The target was a bacterial Roadblock/LAMTOR2 domain-containing protein.

Target sequence: MSLDAQITAAMASVPECIAAGYVDMSTGMLMSVRTLETHPQEVLDMVAAATADLFQGPTVSEIERRFKRERGLPPNREIRYFKEMLVLSENLIHVFLRAPSHPDHAAVFVTRRTANVGMVLTKARMSMQALGEAVQGPAAG

Starting nanobody, numbered sequentially along the chain: EVQLVESGGGVVQPGGSLRLSCVASRIDYIIYLMAWYRQTPGNQRDWLATINSSGSTKYADSVKGRFTVSRDNAKNTVYLQMNSLRPEDTALYYCRDKVHDYWGQGTLVTVSS

All structures and binding outcomes here were computed predictions, and none was checked by experiment.

The first round tried K58F in CDR2, and the variant was predicted to be a far worse binder than the starting design. The binder's Lys58 had hydrogen-bonded to the backbone of target Thr27 while lying against target Met29. Phenylalanine offers a greasy surface but no side-chain donor, which may be why the variant could not be placed reliably on the target. The swap was dropped.

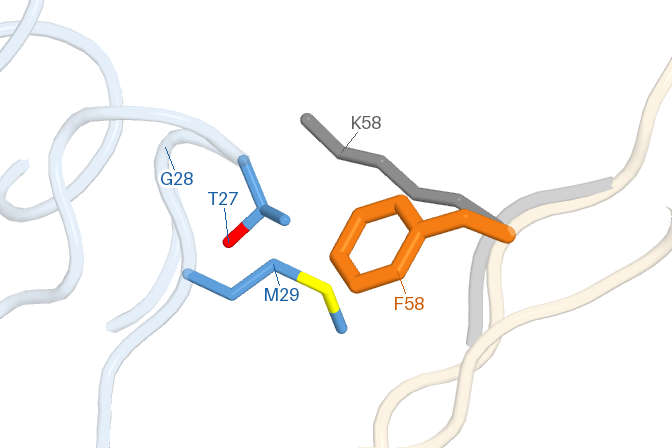
K58F overlaid on the earlier design's pose, with the old side chain in gray, the new one in orange, and target Thr27, Gly28 and Met29 in blue. Each close-up shows one of several predicted models, with close polar atoms joined by dashes; some don't hold up in repeat predictions, and the text doesn't count them.

With V99T in place in CDR3, the target was predicted to be engaged better than by the starting design. Val99 had rested on target Met31, and Thr99 touched both Met31 and Val135. Binder His100 traded its hydrogen bond to the Val135 backbone for packing, while binder Ser54 and Tyr102 settled against target Gln41 and Pro138, respectively. Threonine is shaped like valine but has a hydroxyl in place of a methyl, so it may have subtly reseated the loop. This became the best design so far.

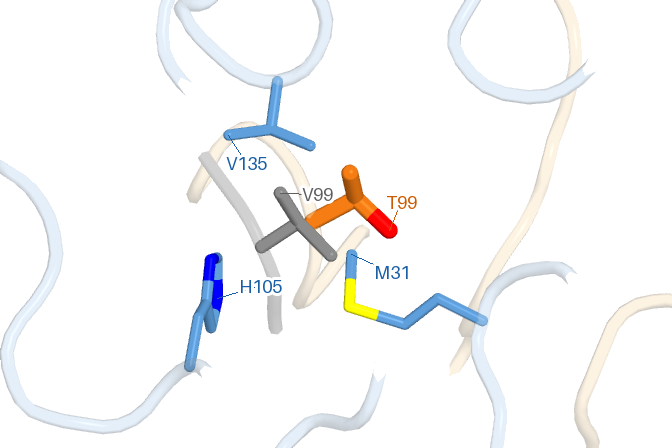
V99T beside target Met31, His105 and Val135.

For the variant pairing Y32K in CDR1 with S54P in CDR2, the predicted strength of binding shrank. Tyr32 had hydrogen-bonded to the backbone of target Leu3 and Asp4 and pressed against both, as well as Met31. Lys32 offered only a salt bridge to Asp4. Pro54 still touched target Gln41 but lacked serine's hydrogen bond, and binder Ser53 lost its bond to the Met31 backbone. New contacts from binder His100 apparently did not compensate. Either swap could have been responsible, and neither was kept.

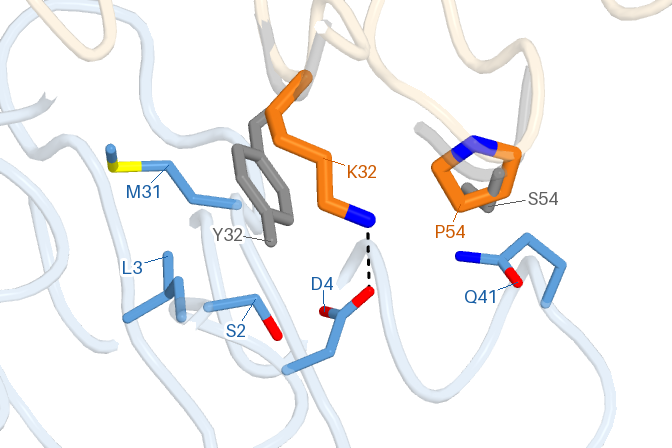
Y32K and S54P with target Leu3, Asp4, Met31 and Gln41.

Introduced into the best design so far, S54D and the CDR3 swaps K98G and Y102N produced a large loss in predicted binding. Ser54 had bonded to target Gln41, Lys98 had leaned on target Thr27, and Tyr102 had both covered target Pro138 and bonded to its backbone. Shortening the CDR3 side chains plausibly removed useful surface, but no trustworthy complex emerged, and the three effects could not be separated. All were discarded.

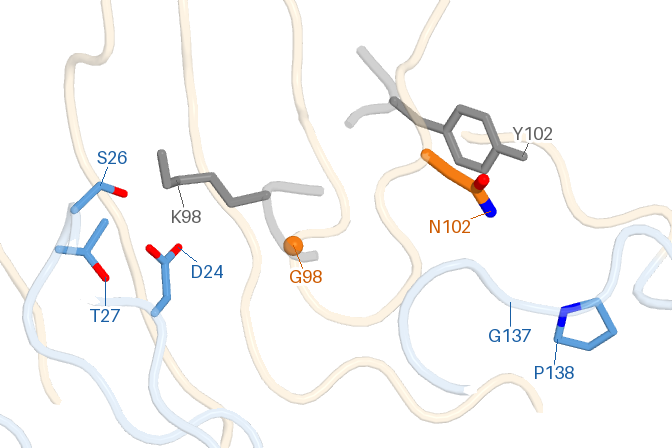
K98G and Y102N near target Asp24, Thr27 and Pro138.

The next variant combined I30F in CDR1 with S54D, and it was predicted to bind the target far worse than the best design so far. Ile30 had only grazed target Ser2, whereas Ser54 had held Gln41. The variant had no dependable binding arrangement and was set aside. S54D was shared with the previous round, suggesting that a negative charge was unwelcome near target Asp45, although neither round tested it alone.

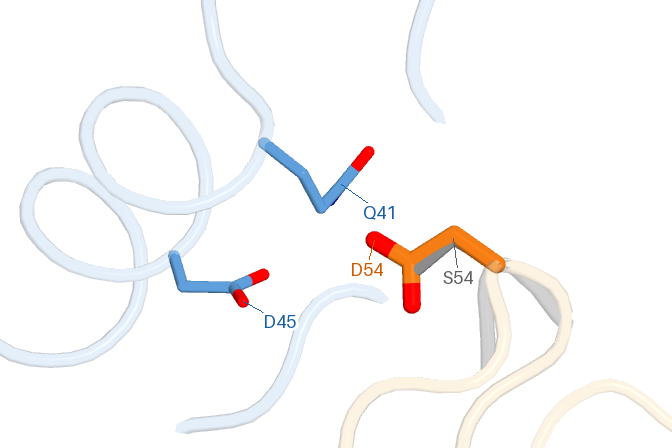
S54D overlaid on the earlier design's pose, with target Gln41 and Asp45.

With Y102M in place, the modelled nanobody engaged the target about as well as the best design so far. Met102 gave up tyrosine's hydrogen bond to the backbone of target Pro138 but still lay against that proline. The bond therefore seemed to contribute little. With no gain to carry forward, Tyr102 stayed.

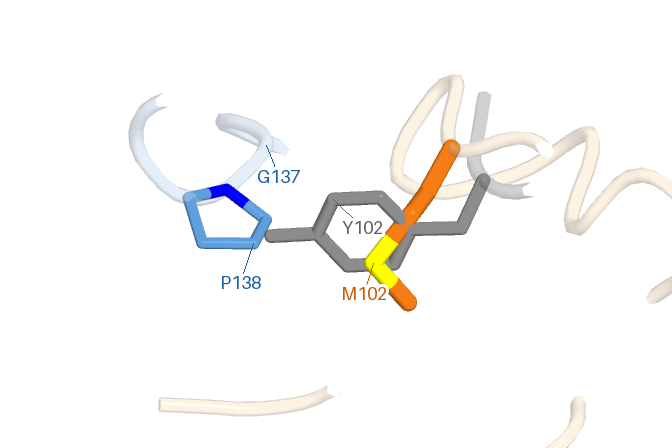
Y102M next to target Gly137 and Pro138.

For the S56D variant in CDR2, computed binding weakened. The hydroxyl of Ser56 had hydrogen-bonded to target Asp45, and the swap put a negative carboxylate beside that same acidic residue. Packing also disappeared between binder Ser54 and target Gln41, and between binder Lys98 and target Thr27. Exchanging a hydrogen bond for charge repulsion was the likely cause, and serine was retained.

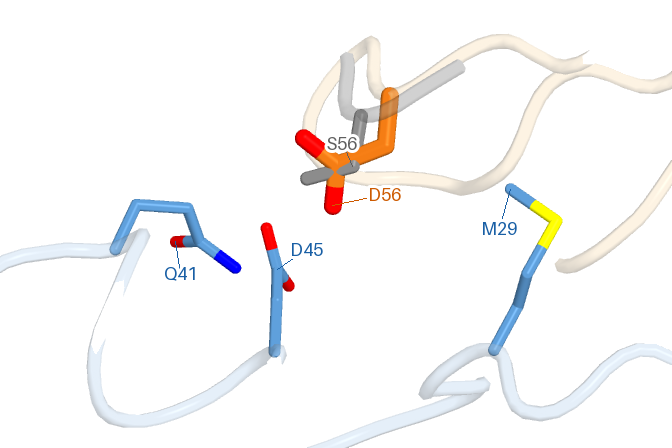
S56D with target Met29, Gln41 and Asp45.

Made together, K58L and Y102H brought a large predicted loss in binding relative to the best design so far. No convincing complex was found, and neither swap was kept. Leucine, like phenylalanine earlier, could not replace the bond from Lys58 to the backbone of target Thr27. His102 might have disturbed the contact with target Pro138, but that position had tolerated methionine, making the missing lysine the stronger suspect.

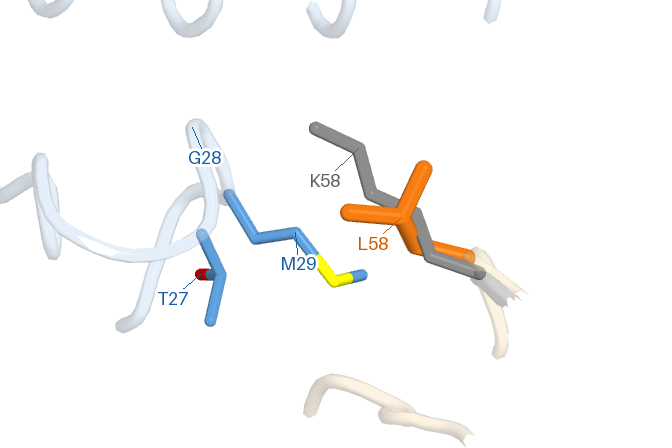
K58L beside target Thr27, Gly28 and Met29.

The variant carrying L33Y in CDR1 and T99W was expected to be a far worse binder than the best design so far. Leu33 had nestled among target Asp24, Met29 and Met31, while Thr99 had met target Met31 and Val135. Both replacements were large aromatics that may have overcrowded the area around Met31, though there was no reliable structure to show which mattered. Both were abandoned.

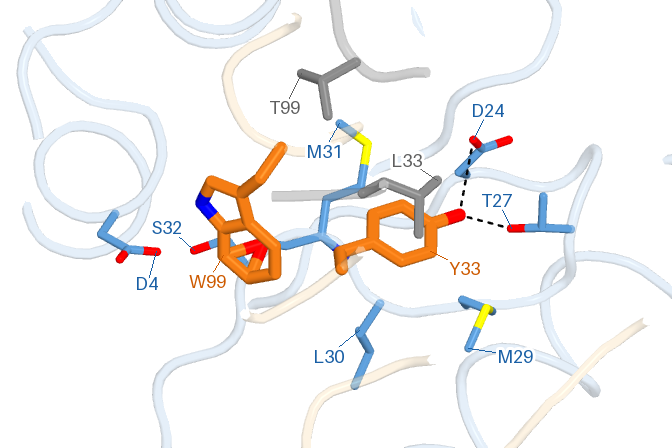
L33Y and T99W among target residues including Asp24, Met29 and Met31.

With I30E and T99V in place, predicted engagement of the target was poorer than for the best design so far. Glu30 only brushed target Ser2, as isoleucine had. The restored Val99 touched target Met31 and Val135, so reaching Val135 did not require threonine. Binder His100 gained packing with target Gln136, and binder Ser54 lost its packing with Gln41. These shifts explained little. The outcome agreed with the earlier preference for Thr99, although Glu30 could also have contributed, and the pair was dropped.

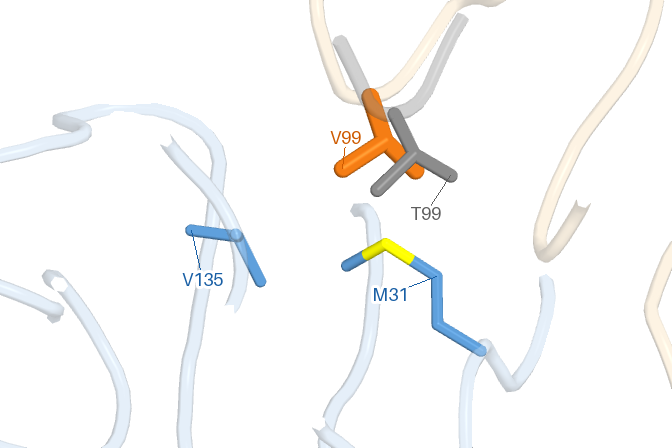
T99V with target Met31 and Val135.

For the variant with Y32F, L33A and S56D, the expected strength of binding fell steeply. It could not be positioned on the target with any certainty, so only the old contacts offered clues. Phe32 lacked the hydroxyl that had probably bonded to the backbone of target Leu3 and Asp4. Ala33 removed most of the side chain that had touched target Asp24, Met29 and Met31, and Asp56 had already been unfavorable alone. None was carried forward.

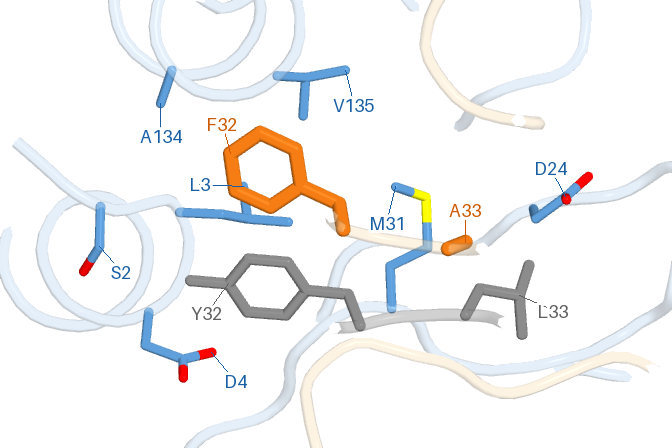
Y32F and L33A near target Leu3, Asp4, Asp24 and Met31.

Introduced into the best design so far, I31L in CDR1 and D101N in CDR3 produced a gain in predicted binding. Neither position touched the target consistently, before or after. Elsewhere, binder Val2 and Tyr29 came to rest on target Pro138, while binder Tyr32 lost contact with target Met31. A change in side-chain branching or the removal of a charge might have adjusted the loops, but the contacts did not establish a cause. Both swaps joined V99T in the new best design so far.

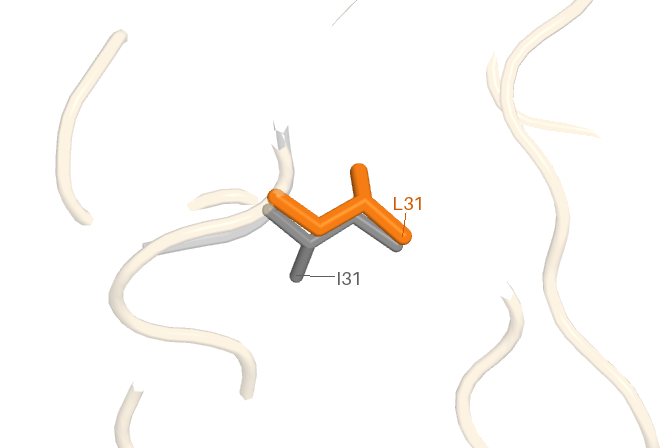
I31L, with no target residue near enough to be drawn.

The variant combining I30D, S54I and Y102M was predicted to be a better binder than the best design so far. Ile54 gave up serine's hydrogen bond to target Gln41 but kept the packing and also reached target Leu44. Binder Ser56 picked up a bond to Gln41, and binder Tyr32 returned to Met31. Asp30 still only skimmed target Ser2, and Met102 no longer held Pro138. The hydrophobic pairing of Ile54 with Leu44 was a plausible source of the gain, though no variant isolated it. All three swaps were carried forward.

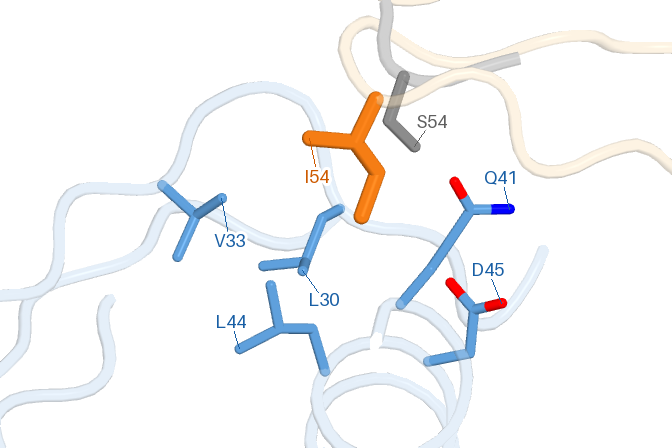
S54I with target Leu30, Val33, Gln41, Leu44 and Asp45.

With D30F and K58Y in place, the target was predicted to be engaged far worse than by the best design so far. Asp30 had been marginal at target Ser2, whereas Lys58 had still gripped target Thr27 and Met29. Tyrosine can donate a hydrogen bond, but its rigid ring probably could not mimic lysine's flexible, charged side chain. No credible complex was available to check this, and Phe30, also present in an earlier poor variant, could not be cleared. Neither swap was adopted.

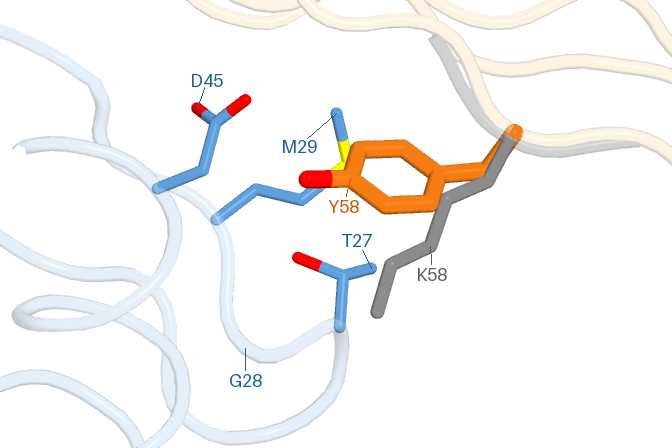
K58Y overlaid on the earlier design's pose, with target Thr27, Gly28, Met29 and Asp45.

For the Y32H variant, modelled binding strength declined. His32 still lay against target Leu3 and Met31 and hydrogen-bonded to Asp4, but it lost tyrosine's backbone bonds and its packing against Asp4. Binder Asp30 also ended up close to the like charge of Asp4. The shorter side chain probably could not span the distance to the target backbone, and Tyr32 was kept.

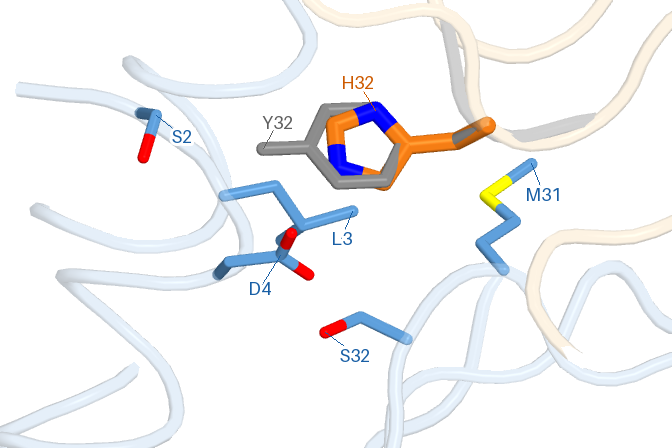
Y32H beside target Leu3, Asp4 and Met31.

Added to the best design so far, S53L and S56W in CDR2, together with K98Y, caused a large drop in computed binding. Ser53 had bonded to the backbone of target Met31, Ser56 had linked target Gln41 and Asp45, and Lys98 had rested on target Thr27. Bulky replacements likely disrupted these close contacts, but the variant gave no well-defined complex, and no single swap could be blamed. All three were rejected.

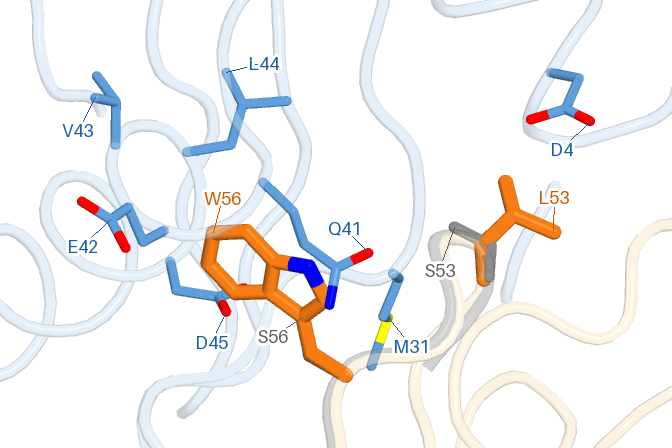
S56W and S53L overlaid on the earlier design's pose, with target Met31, Gln41, Leu44 and Asp45.

The best design overall carried I30D, I31L, S54I, V99T, D101N and Y102M. It was predicted to bind far better than the starting nanobody, and its interface was modelled with confidence.

Final sequence: EVQLVESGGGVVQPGGSLRLSCVASRIDYDLYLMAWYRQTPGNQRDWLATINSIGSTKYADSVKGRFTVSRDNAKNTVYLQMNSLRPEDTALYYCRDKTHNMWGQGTLVTVSS

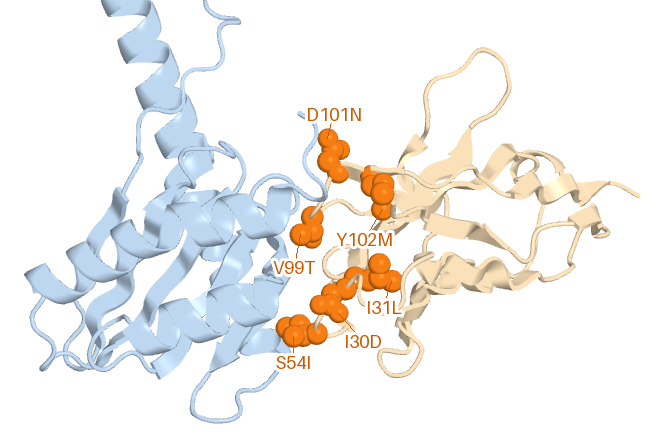
The whole final complex, with the target in pale blue, the binder in pale orange, and side chains that differ from the start as orange spheres.

Taken together, the predictions favored a binder that covered target Met29 and Met31 while hydrogen-bonding to nearby backbone. Binder Leu33 touched both methionines, with Thr50 and Asn52 on Met29 and Thr99 on Met31, and binder Asn52 and Ser53 bonded to the backbone of target Leu30 and Met31. Single swaps gave the clearest preferences: a long, flexible donor, lysine, at binder position 58 for the Thr27 backbone; a hydroxyl-bearing ring, tyrosine, at 32 for Leu3 and Asp4; a small neutral donor, serine, at 56 for Asp45; and threonine over valine at 99.

With less certainty, the predictions favored a hydrophobic side chain at binder position 54, facing target Leu44, and the Leu31 and Asn101 pair outside direct contact. Binder Lys98 on target Thr27 and binder His100 around target Ala134 and Val135 completed the interface, while position 102 did not need its tyrosine. The changes to avoid were replacing Lys58 or Tyr32 and placing negative charge near target Asp45. Bulky side chains at binder positions 33, 53, 56 and 99 also looked unfavorable, although they were tried only alongside other swaps.